# Designing a minibinder against shikimate kinase

The target is shikimate kinase from Eubacteriales, an enzyme of the pathway leading to aromatic amino acids. The site is a surface of helices and loops, addressed by a 64-residue helical binder. All structures and binding outcomes here are computed predictions, not measurements.

Target sequence: MRKQNIILIGMSGAGKSTLGVILAKRMGYDFIDTDLLIQQKYGKLLQTIIDEEGNQEFARKEEALLSEIMFEQTIISTGGSAVYYEKAMEHLKTQGIIVYLAVPFAEILRRIGSPENRGILIPTGFTLEDVCRQREPLYLQYADIVLPVGKEETEMTVRRLQREIEQKSRALSDKYKQEGLEAGNTIITVSD

Starting binder: SREEVQAAARELFRKLSAQDQPKLIRHYIDNPDGDPSGYEFEDAKELFKDPDVVDALMGVILRI

Predicted structure:
Amino acid sequence: MRKQNIILIGMSGAGKSTLGVILAKRMGYDFIDTDLLIQQKYGKLLQTIIDEEGNQEFARKEEALLSEIMFEQTIISTGGSAVYYEKAMEHLKTQGIIVYLAVPFAEILRRIGSPENRGILIPTGFTLEDVCRQREPLYLQYADIVLPVGKEETEMTVRRLQREIEQKSRALSDKYKQEGLEAGNTIITVSD
Amino acid sequence: SREEVQAAARELFRKLSAQDQPKLIRHYIDNPDGDPSGYEFEDAKELFKDPDVVDALMGVILRI
């Protein structure tokens, strides 16, 4: 965990930034929102990039930023569409543990109506449901941890997540030690 | 109309599998003129010919 990041993926409304900030405080990690990083890098709000340069250039910019992230001990909150960028996701897999915040569709629909949403007008829940359903296999494909998020208090959800991360980190550390011992034993047995 | 374009974008989206969507976005990024000639999605080929439909689809899926 000391040199790994925690990368949060999931639909808009899943609570990635809210849970991420709380988790960062508990772990002593930094917190970064990739939407904010994009805005900082290009000097424009996301909507301004889209309005002035179009969806295609926004996608190009988002993929490029996600593909070059280099942080340590940071909770990284990604946009809901990050999983569509295969190049970016392959890079993020090398940067840390990927956590999918799995929120039931009914809860996503309820949250999208809040002022904290990205301002996307969803005149029918039908389109949002199709996006949620069709995107979930991609989230599952990349996730190292799938965290179901229900109606429990946010603090309890963060505590569950922190425990899952610690268990995953110990398992990875134990695997590397075992592989290192096997390589070291091979080297030792060829001793001069 | 805008409503007709949005409806066509939804139809296009429903025809794409989860595995097709990253490929579509890769093509979209790499081909600034929106020419679908390299796509294998014959069932949706006519929808891909309209750059307004493709852009409307991208405006939905990239922002959610």

Each variant is made from and compared with the reference, the best design so far. Substitutions are always in the binder.

## Variant 1: R14H and M58A

Arg14, in helix 1, forms a salt bridge with target Asp130. Met58, in helix 4, grazes target Asn55. Do R14H and M58A leave predicted binding unchanged?

Result: Yes, essentially, and the reference stays. His14 touches Asp130 without a salt bridge, Ala58 has no lasting contact, and binder Leu57 reaches target Phe126. The bridge appears dispensable, though the new contact may compensate.

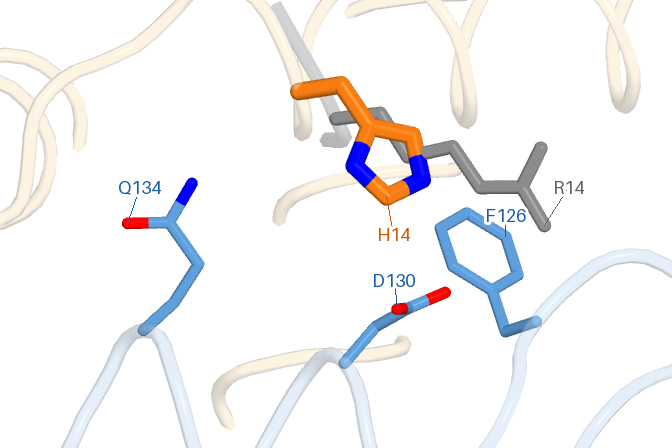
R14H near target Phe126, Asp130 and Gln134, with the old side chain gray, the new one orange and target residues blue. Each close-up shows one of several predicted models, with close polar atoms joined by dashes; the discussion ignores those that don't recur across predictions.

## Variant 2: I29Q and V60I

Ile29, in helix 2, rests against target Ala59, Arg60, Glu63 and Tyr85. Val60, in helix 4, brushes target Val131. Is the effect of I29Q and V60I on predicted affinity positive, negative or null?

Result: Negative. Gln29 hydrogen-bonds to Glu63 and the Ala59 backbone but leaves Tyr85, while Ile60 meets target Pro123. Polar bonds may be a poor exchange for nonpolar packing here, although either substitution could be responsible.

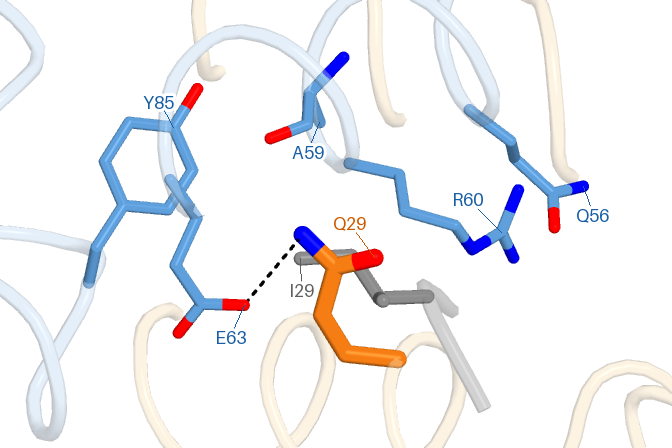
I29Q among target Gln56, Ala59, Arg60, Glu63 and Tyr85.

## Variant 3: S17I and R26E

Ser17, in a loop, lightly touches target Gln134. Arg26, in helix 2, forms a salt bridge with target Glu63. Is it true that S17I and R26E leave modelled binding unaffected?

Result: No, it drops steeply, and the binder cannot be placed reliably. A negative charge facing Glu63 plausibly turns attraction into repulsion, but Ile17 may also contribute.

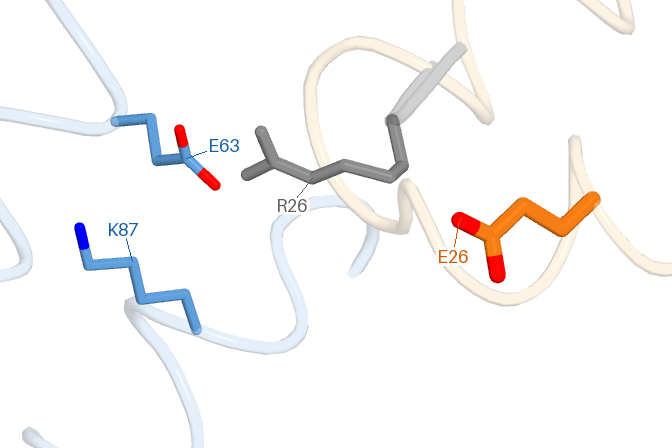
R26E near target Glu63 and Lys87, with the variant laid onto the reference's pose.

## Variant 4: Y28F

Tyr28, in helix 2, lies against target Asn55 and Gln56. Its side chain hydrogen-bonds to the Gln56 backbone, and its own backbone also bonds to Gln56. Is Y28F predicted to bind more tightly or more loosely than the reference?

Result: More loosely. Phe28 keeps the packing and its own backbone bond with Gln56, but loses the side-chain bond and the Asn55 contact. Only a hydroxyl has been removed, so that group probably anchors the ring.

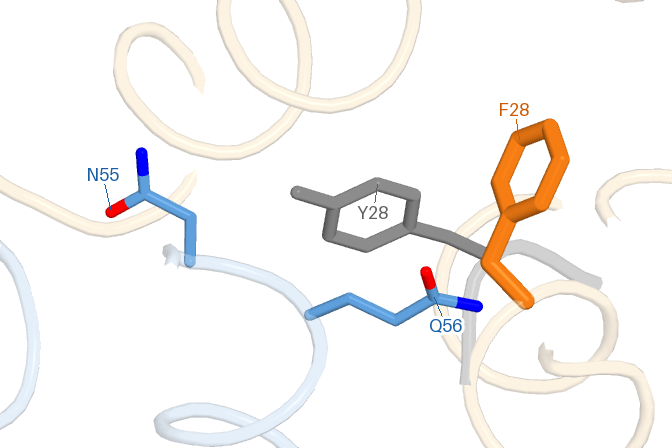
Y28F beside target Asn55 and Gln56.

## Variant 5: Y28L and R63Y

Tyr28 engages target Asn55 and Gln56, while Arg63, in helix 4, leans on target Ile50. Do Y28L and R63Y leave predicted binding unchanged?

Result: No, it goes down. Leu28, like phenylalanine, cannot bond to the Gln56 backbone and loses Asn55. Tyr63 leaves Ile50 and only skims target Ile120 and Arg135. The missing Tyr28 hydroxyl could explain the decline, leaving the role of R63Y uncertain.

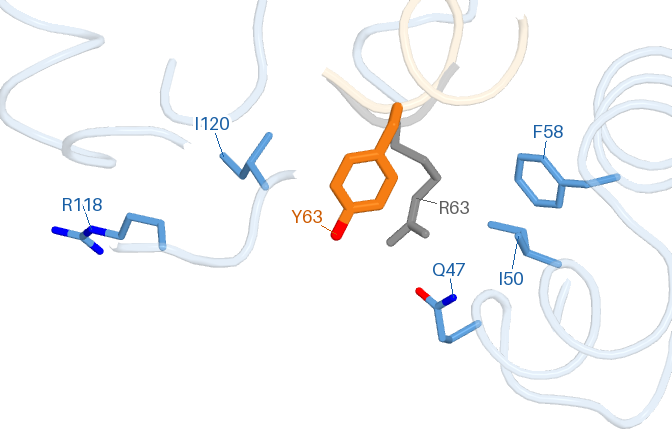
R63Y near target Gln47, Ile50, Phe58, Arg118 and Ile120.

## Variant 6: P32L

Pro32, in the loop after helix 2, makes glancing contact with target Gln56 and Arg60. Is the effect of P32L on computed affinity positive, negative or null?

Result: Negative. Leu32 still grazes Gln56, and binder Pro22 and Leu62 lose target Glu86 and Ala59, respectively. These small changes explain little. Proline restricts backbone rotation and may help shape the loop.

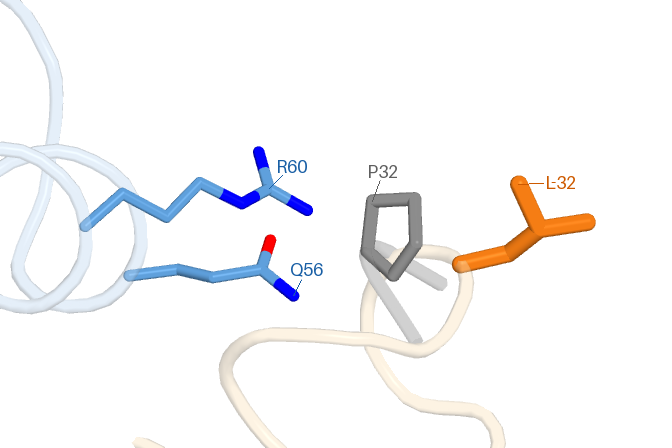
P32L beside target Gln56 and Arg60.

## Variant 7: Y28H

Tyr28 contacts target Asn55 and offers its hydroxyl to the backbone of target Gln56. Is it true that Y28H leaves predicted binding unaffected?

Result: No, it drops. His28 stays against Gln56 but loses both Asn55 and the side-chain hydrogen bond. Histidine is polar yet shorter than tyrosine, so all three replacements suggest a need for a hydrogen-bond donor with sufficient reach.

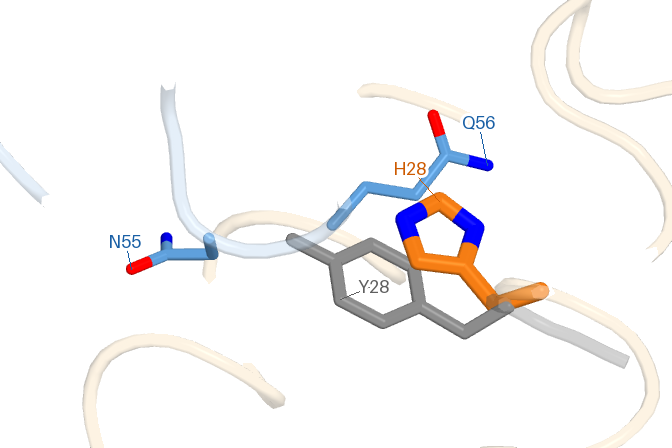
Y28H beside target Asn55 and Gln56.

## Variant 8: I29V and L62F

Ile29 touches target Ala59, Arg60, Glu63 and Tyr85. Leu62, in helix 4, sits against target Asn55 and Ala59, with a backbone bond to target Ser81. With I29V and L62F, is binding expected to be tighter or looser?

Result: Much looser. Val29 retains only Arg60. Phe62 adds contacts with target Phe58, Ser81 and Tyr85 but loses the backbone bond, and binder Arg63 leaves target Ile50. Valine may underfill its space while phenylalanine crowds its own; their effects cannot be separated.

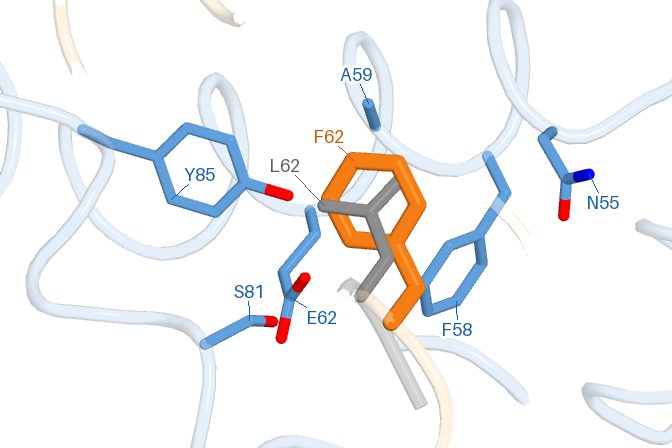
L62F among target Asn55, Phe58, Ala59, Glu62, Ser81 and Tyr85.

## Variant 9: M58F and I61L

Met58 grazes target Asn55. Ile61, also in helix 4, contacts target Tyr84 and bonds through its backbone to target Arg135. Do M58F and I61L leave modelled binding unchanged?

Result: Yes, about the same, so neither is kept. Phe58 remains marginal, while Leu61 preserves both interactions and adds target Val131. Position 58 seems tolerant, and the Arg14 salt bridge again disappears without evident cost.

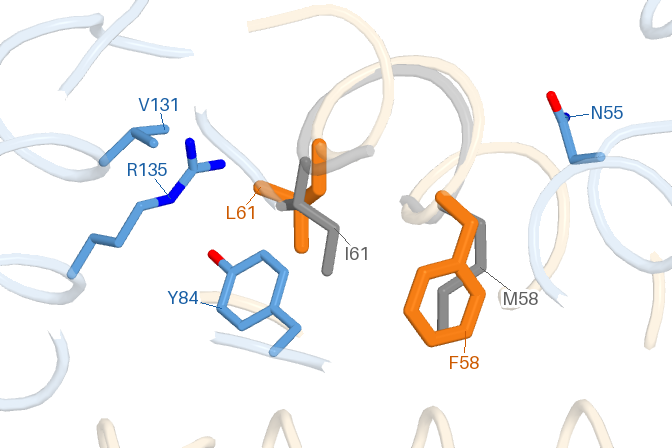
I61L and M58F near target Asn55, Tyr84, Val131 and Arg135.

## Variant 10: F13Y and D55I

Phe13, in helix 1, covers target Asp130, Val131 and Gln134. Binder Asp55, in helix 4, hydrogen-bonds to target Asn55 through side chain and backbone. Is the effect of F13Y and D55I on predicted affinity positive, negative or null?

Result: Negative. Tyr13 exchanges Asp130 for target Phe126, and Ile55 hardly reaches Asn55. The lost hydrogen bonds or the altered ring could account for the decline.

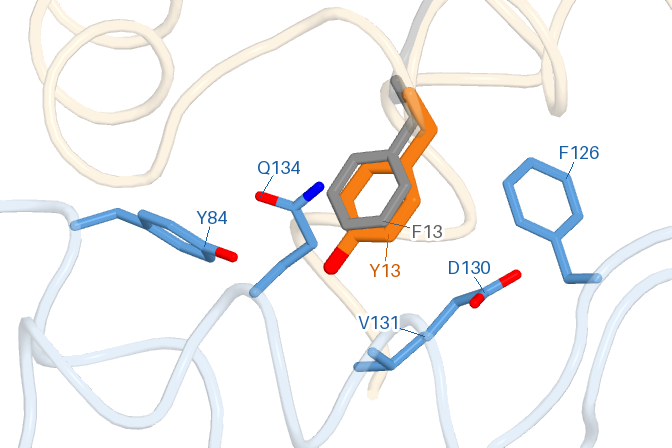
F13Y among target Tyr84, Phe126, Asp130, Val131 and Gln134.

## Variant 11: F13P and L62M

Phe13 lies across target Asp130, Val131 and Gln134, while Leu62 contacts target Asn55, Ala59 and Ser81. Is it true that F13P and L62M leave predicted binding unaffected?

Result: No, it falls sharply. Pro13 touches target Phe126 and Val131 and bonds to Gln134 through its backbone. Met62 keeps only the backbone bond to Ser81. Binder Pro22 and Ile25 lose target Tyr84 and Tyr85, respectively. Proline may distort helix 1, but the lost packing at 62 could matter too.

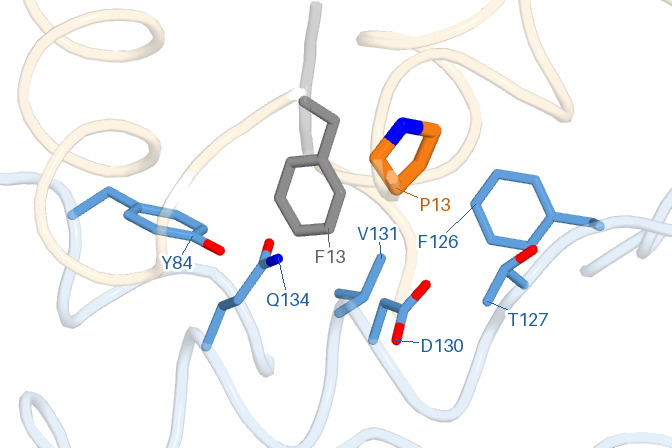
F13P among target Tyr84, Phe126, Thr127, Asp130, Val131 and Gln134.

## Variant 12: P22I and R26L

In helix 2, Pro22 nestles against target Tyr84, Glu86 and Leu138, and Arg26 pairs with target Glu63. Are P22I and R26L predicted to make binding tighter or looser?

Result: Far looser, with no trustworthy placement of the binder. Both variants lacking Arg26 behave this way, suggesting that its positive charge matters, although each carries a second substitution.

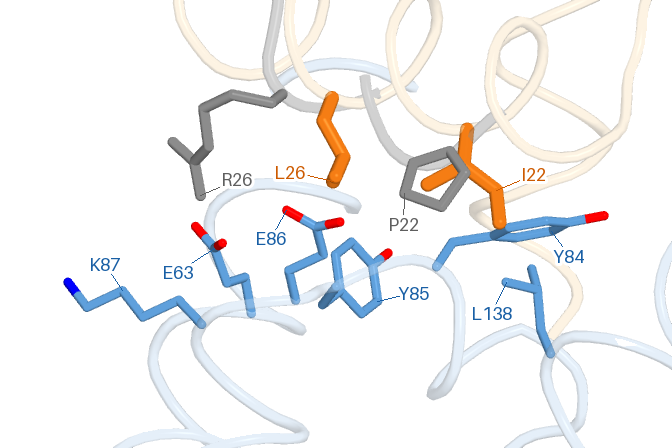
P22I and R26L near target Glu63, Tyr84, Tyr85, Glu86, Lys87 and Leu138, with the variant laid onto the reference's pose.

## Variant 13: I25M

Ile25, in helix 2, rests on target Tyr84 and Tyr85. Does I25M leave computed binding unchanged?

Result: No, it goes up, and this variant becomes the reference. Met25 touches the same tyrosines, while binder Ala18 and Gln21 gain packing with target Leu138 and Gln134, respectively. Hydrogen bonds from binder Asp55 and Leu62 are lost, so the contacts alone do not explain the gain. Flexible, sulfur-bearing methionine may fit the rings better than branched isoleucine.

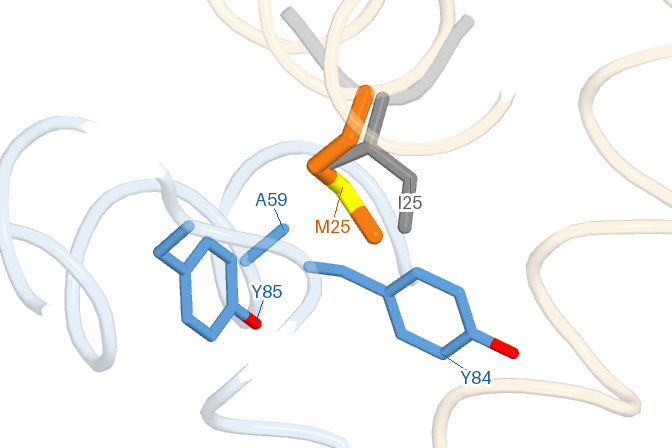
I25M beside target Ala59, Tyr84 and Tyr85.

## Variant 14: A18P and I61L

Ala18, at the start of helix 2, touches target Pro137 and Leu138. Ile61 contacts target Tyr84 and Arg135. Is the effect of A18P and I61L on predicted affinity positive, negative or null?

Result: Positive, and both join I25M in the reference. Pro18 meets target Gln134 and Pro137, Leu61 keeps the same partners, and binder Gln19 gains a hydrogen bond to target Gln141. Proline often suits a helix's first turn and may steady this one, but neither substitution is tested alone.

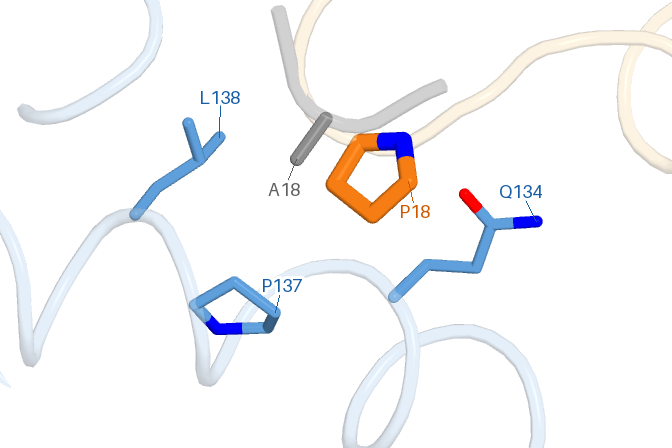
A18P beside target Gln134, Pro137 and Leu138.

## Variant 15: Q21F and Y39F

Gln21, in helix 2, rests on target Tyr84 and hydrogen-bonds to it and to target Gln134. Tyr39, in a loop, has no persistent target contact. Is it true that Q21F and Y39F leave predicted binding unaffected?

Result: No, it rises, and both are carried forward. Phe21 gives up the hydrogen bonds and lies against Tyr84 and Gln134, while Phe39 stays off the interface. Aromatic packing is a plausible cause, though Y39F could act through the binder's fold.

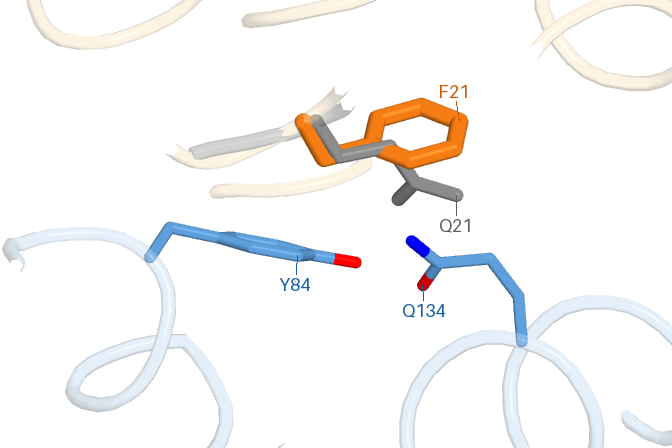
Q21F beside target Tyr84 and Gln134.

## The best design

Variant 15 is the best overall. It carries A18P, Q21F, I25M, Y39F and I61L, and is predicted to bind far better than the starting design, with a confidently modelled interface.

Final binder: SREEVQAAARELFRKLSPQDFPKLMRHYIDNPDGDPSGFEFEDAKELFKDPDVVDALMGVLLRI

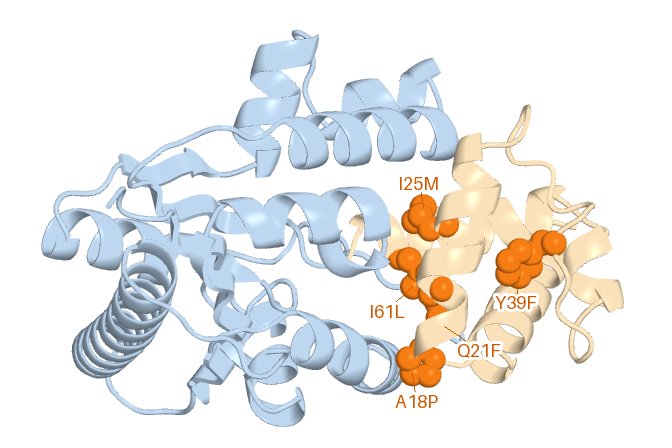
The final complex, with the target pale blue, the binder pale orange and side chains that differ from the start as orange spheres.

## What this target wants

The predictions favor nonpolar coverage of target Tyr84 and Tyr85, supplied by binder Phe21, Pro22, Met25, Ile29 and Leu61. Of these, only Met25 shows a benefit in isolation. Nearby, Pro18 suits target Gln134 and Pro137, and Phe13 covers target Phe126 and Val131.

On the other flank, they favor tyrosine at 28 to reach the target Gln56 backbone, a positive charge at 26 facing target Glu63, and leucine at 62 against target Ala59. The loop prefers proline at 32. Position 58 and the Arg14 salt bridge appear more negotiable.

They argue against removing the Tyr28 hydroxyl and, on evidence from paired substitutions, against losing the charge at 26, shortening Ile29 or making it polar, replacing Leu62, or putting proline at 13. Extra contacts alone do not ensure better predicted binding.